A helical minibinder against barstar

The target is barstar, the barnase inhibitor, from Marinobacter zhejiangensis: MVMNLPPGLIKISSSQFEDVQWKEYLSEVDEIVIDGKGIVSKENIIDAIRANFPLDPPVESYNWDAISDSLWEGMDSKYRDTVVVIKGGLDFLKRNDFESYKVVMDIFSDISGSSSKKVYWLFVDSD

The starting design is a minibinder of 65 residues: MKEAKELIERKKRELAEAEGKNPERADILVLQIGRLEGVVEVKDEEGFREIKGVSMEFLEEIAKN

The site centres on a short barstar strand, G8 to I12, with the N-terminal loop before it, the stretch from Q16 to Y25 after it, and helical residues such as K94 and Y101 nearby. The binder's second helix makes most of the contacts. Its D27, V30 and L31 gather around target V20, its G34 and R35 hydrogen-bond to the target backbone, and its E41 meets target K11 and K94. The third helix adds scattered contacts, while the first makes no steady ones. All structures and binding outcomes here come from computation, and none has been measured.

Each trial is compared with the reference, meaning the best design so far, which at first is the starting design.

Trial 1 makes the replacements K5E+E46D, and predicted binding is much weaker. Neither binder K5, in the first helix, nor E46, in the third, has a steady target contact, and the variant cannot be placed reliably on barstar. One replacement reverses a charge and the other brings in a poorer helix former, but the contacts do not explain the loss or assign it to either.

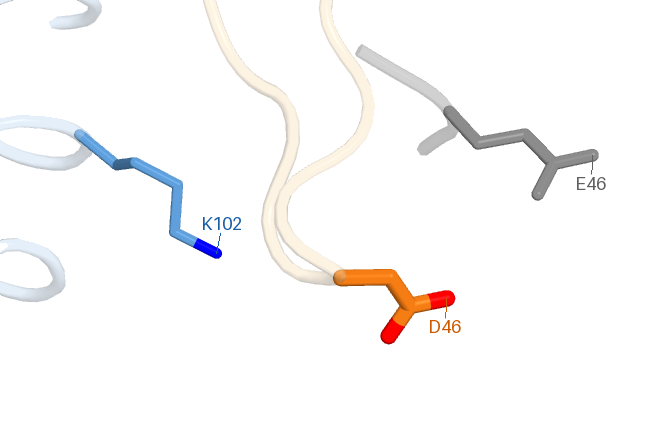
E46D near target K102, with the old side chain in gray, the new one in orange and the target residue in blue. The close-ups each come from a single predicted structure, whose polar contacts are dashed; the text counts only contacts that most of the models share.

Trial 2, G53P+N65Q, gives a large predicted loss. Binder G53 in the third helix and N65 at the C-terminus both lack regular partners on barstar, and the variant has no dependable binding orientation. Proline cannot donate a backbone hydrogen bond and may distort the helix, though this trial alone cannot separate the two replacements.

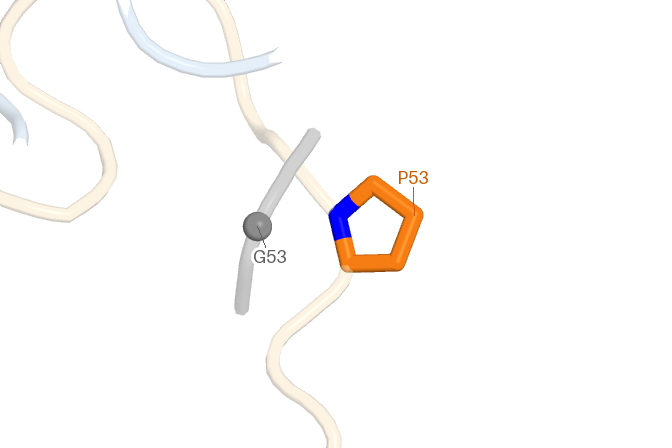
G53P, with no target residue close enough to be drawn.

Trial 3, G38A, leaves predicted binding about the same. The glycine, in the second helix, only grazes target L9 and K11, whereas alanine sets its methyl group against L9 and I10. Binder I62 also gains contact with target P6, but binder I28 loses target M3 and binder E37 loses target K11. The gains and losses may simply cancel, and the reference keeps its glycine.

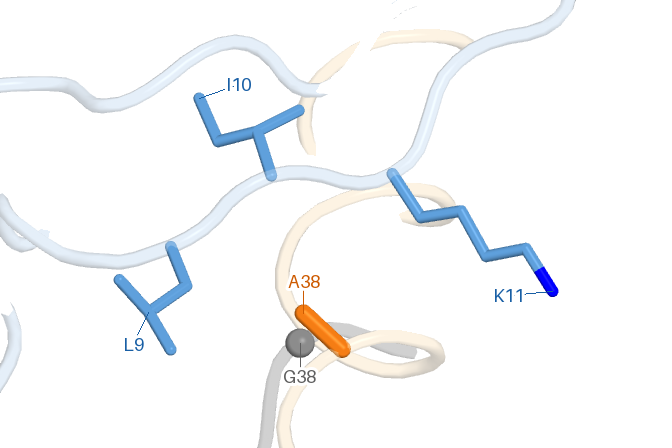
G38A beside target L9, I10 and K11.

Trial 4, E45K, is predicted to impair binding severely. Binder E45, in the third helix, only brushes target F98 and K102, and the lysine variant yields no trustworthy complex. A positive charge near target K102 could be repulsive, but so light a contact is thin evidence for so large an effect.

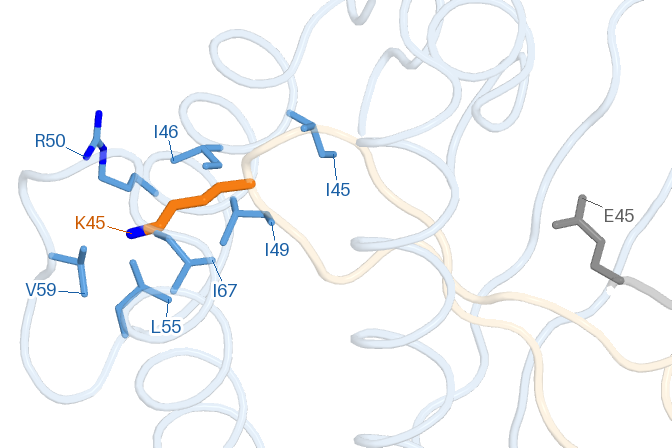
E45K, drawn with target residues including I45, I46, I49 and R50.

In trial 5, E41K is expected to make a much weaker binder. From the second helix, E41 forms salt bridges with target K11 and K94 and a hydrogen bond with Y101. With lysine there, the binder's position becomes uncertain. The likely reason is that a carboxylate suits this cluster of donors, while another amine would forfeit the bridges and repel both lysines.

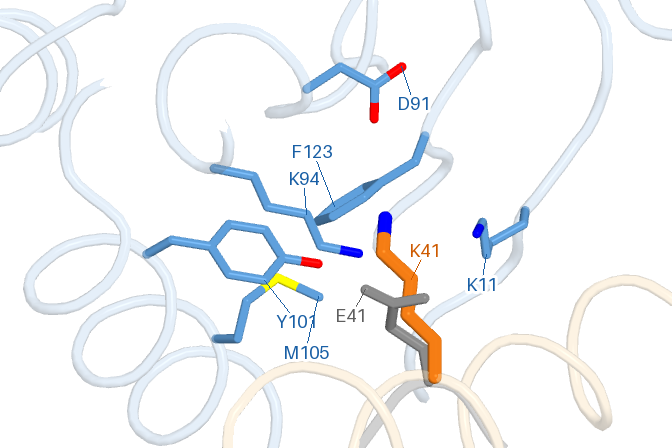
E41K among target residues including K11, K94, Y101 and M105.

Trial 6 introduces E61Q, and predicted binding is far weaker. Binder E61, late in the third helix, makes only glancing contact with target N4, and the variant finds no well-defined placement. Glutamine keeps the shape and removes the charge, so an electrostatic effect is conceivable, but the contacts offer no explanation.

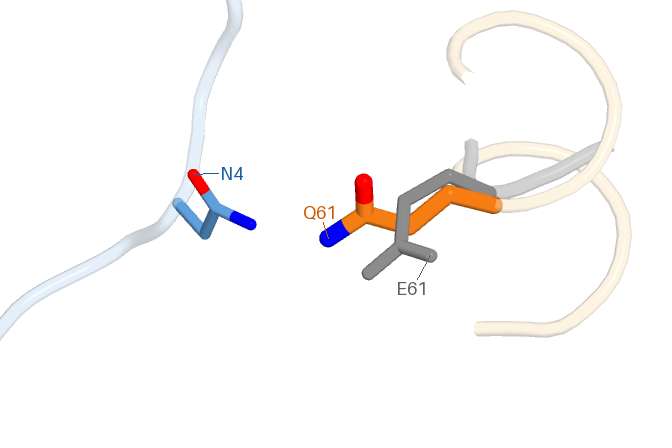
E61Q near target N4.

Trial 7, F48L, makes no appreciable difference to predicted binding. The phenylalanine, in the third helix, rests against target D106, while leucine lies against K102 and M105 instead. This part of the interface seems to accept either hydrophobic side chain, and the replacement is not carried forward.

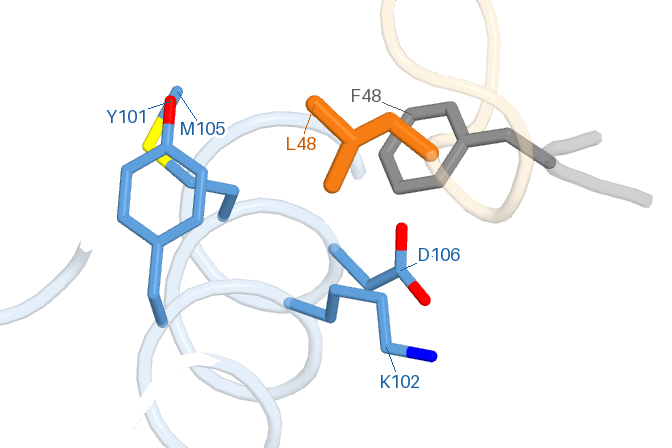
F48L with target Y101, K102, M105 and D106.

Trial 8, V30W, brings a large predicted loss. Binder V30, on the second helix, nestles among target I12, Q16 and V20, and no reliable arrangement emerges with tryptophan. A space that suits a small branched side chain probably cannot take an indole ring without pushing the helix away.

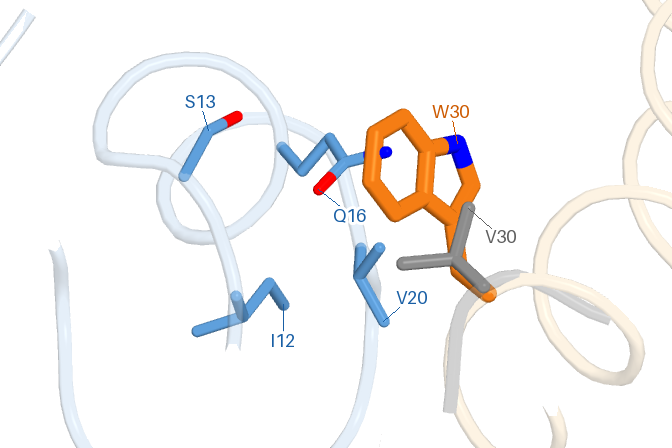
V30W with target I12, S13, Q16 and V20.

Trial 9 makes N65Q alone, and predicted binding is essentially unchanged. The terminal asparagine has no steady partner, and the longer glutamine just reaches target N4. Since this replacement is tolerated by itself, the predicted loss in trial 2 most likely comes from G53P. The starting design is still the reference.

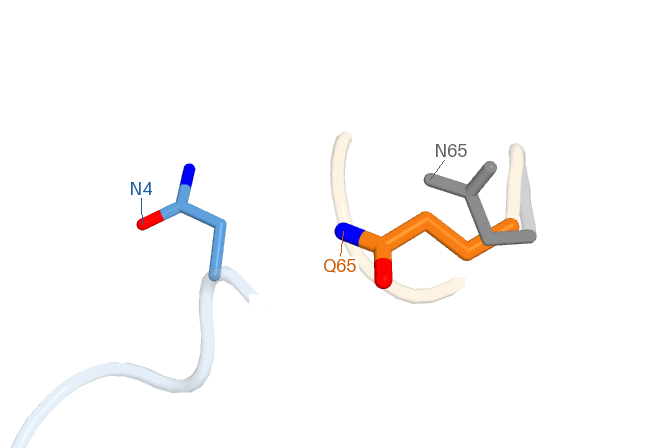
N65Q near target N4.

Trial 10, K43D+E57D, is predicted to improve binding. Binder position 43, in the loop between the second and third helices, and position 57, in the third helix, make no consistent target contact before or after. The differences appear elsewhere: binder E24 meets target M1, binder E41 adds packing against target Y101, and binder V42 reaches target M105. Meanwhile binder I28 and F58 lose target M3 and P6 respectively, and binder R49 loses its salt bridge to target D110. An altered loop or charge distribution might adjust how the helices sit, but neither replacement can be credited alone. Both enter the new reference.

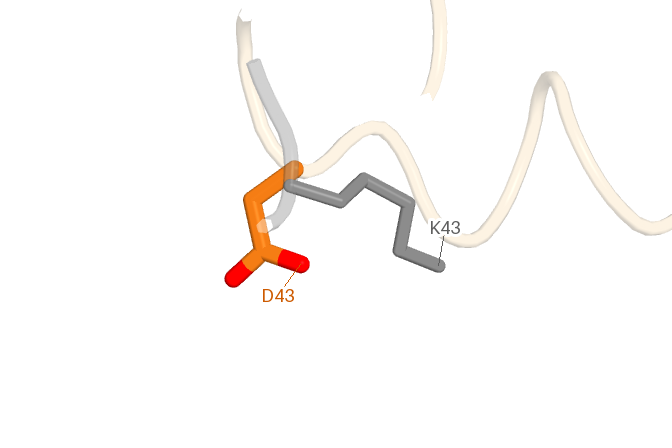
K43D, with no target residue within drawing range.

With R10H in trial 11, predicted binding stays about level. Neither arginine nor histidine at this first-helix position engages barstar in a sustained way, which fits the lack of effect. The reference retains R10.

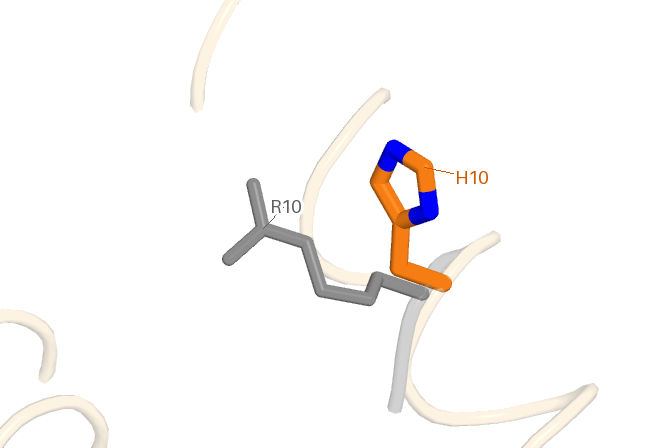
R10H, with no target residue near enough to show.

Trial 12, E37W, is expected to give a far weaker binder. Binder E37, in the second helix, lies against target K11, and the tryptophan variant cannot be positioned with any certainty. Glutamate makes no salt bridge here, but its charge and flexibility plausibly suit a neighbouring lysine better than a bulky, rigid ring does.

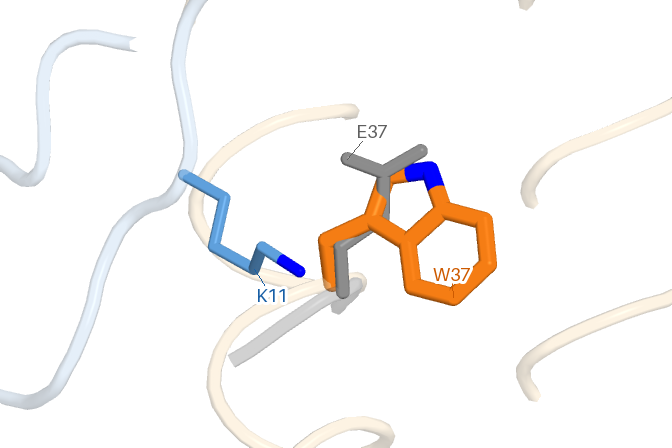
E37W beside target K11.

Trial 13 repeats N65Q on the current reference, with no real change in predicted binding. Neither amide holds a contact with barstar in this setting. The binder's C-terminus appears indifferent to the extra methylene group, and N65 stays.

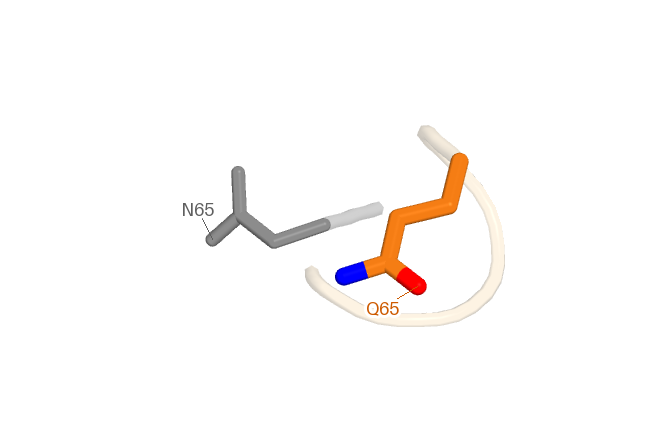
N65Q, with no target residue close enough to appear.

Trial 14, E14V, yields a predicted gain. Position 14 lies in the binder's first helix and has no steady target contact as either residue. The only interface change is that binder F58 loses contact with target M1, which does not explain an improvement. Removing a charge or adding hydrophobic surface may instead help the binder's own fold. V14 becomes part of the reference.

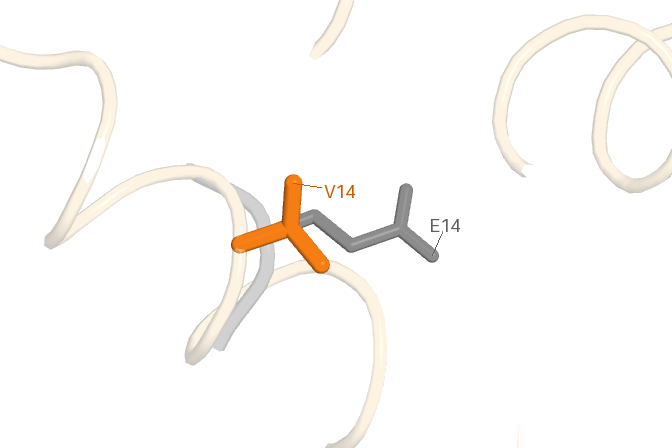
E14V, with no target residue in drawing range.

Trial 15 combines V14E+E46Q, and predicted binding is much weaker. Neither position contacts barstar steadily before or after, yet the binder shifts on the target. Binder R35 gains a hydrogen bond to the backbone of target L9, and binder E41 and F58 gain packing against target K11 and P6 respectively. In exchange, binder V42, I51 and V54 lose their respective contacts with target M105, P6 and N4. Undoing the favourable valine probably accounts for part of the loss, and its size suggests that E46Q contributes too. Neither replacement is kept.

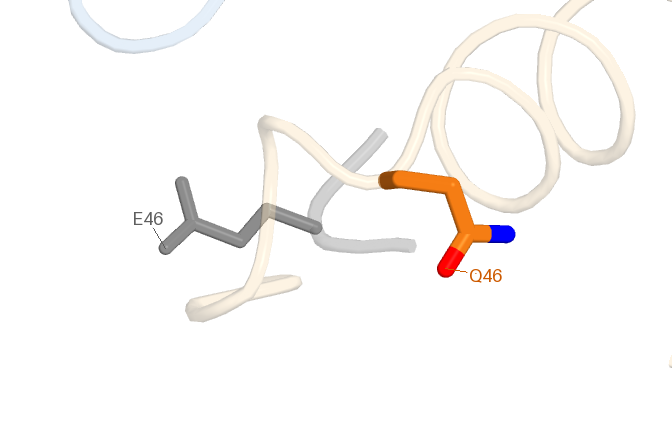
E46Q, with no target residue near enough to be drawn.

In trial 16, P23K makes predicted binding stronger. Proline, at the start of the binder's second helix, has no lasting contact with barstar. Lysine forms a salt bridge with target D19, hydrogen-bonds to that residue's backbone and lies along Q21. Binder D27 now also sits close to the like-charged target D19, but the lysine's interactions apparently outweigh any repulsion, and its charge may help offset it. The replacement is carried forward.

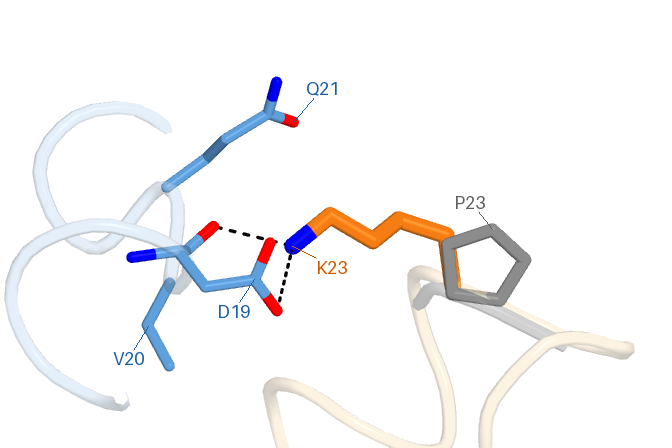
P23K with target D19, V20 and Q21.

The best design overall carries E14V+P23K+K43D+E57D. Its interface is modelled with confidence, and it is expected to be a much stronger binder than the starting design.

Its sequence is: MKEAKELIERKKRVLAEAEGKNKERADILVLQIGRLEGVVEVDDEEGFREIKGVSMDFLEEIAKN

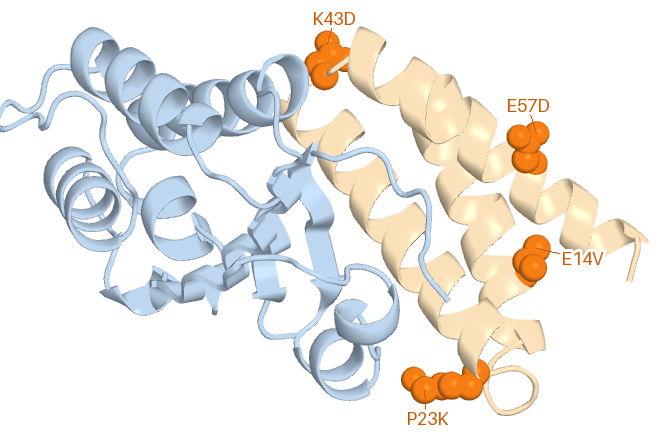
The whole final complex, with barstar in pale blue, the binder in pale orange and the side chains that differ from the start as orange spheres.

The predictions favour a binder that lays one helix along barstar's G8 to I12 strand, with complementary charges at both ends. At one end, a lysine at binder position 23 pairs with target D19, while binder D27 hydrogen-bonds to target Y25 and the backbone of Q21. At the other, a glutamate at binder position 41 engages target K11, K94 and Y101. Between them, binder I28, V30 and L31 supply aliphatic side chains for the surface formed by target M3, I12 and V20. Binder G34 makes a backbone-to-backbone hydrogen bond with target K11, binder E37 rests against the same lysine, and binder R35 hydrogen-bonds to the backbone of target P6 and P7. Around the edges, binder V42 covers target L9 and M105, and binder E50, I51 and V54 surround target P6. Many of these positions are never varied, so their roles rest on the modelled structure alone.

The predictions disfavour tryptophan at binder positions 30 and 37, lysine at 41 and 45, glutamine at 61 and, most likely, proline at 53 within the third helix. Both variants that alter binder E46 also fare badly, though always with a second replacement present. Away from the contact face, the predictions favour valine at 14 and the pair of aspartates at 43 and 57, so residues with no steady contact to barstar deserve attention too.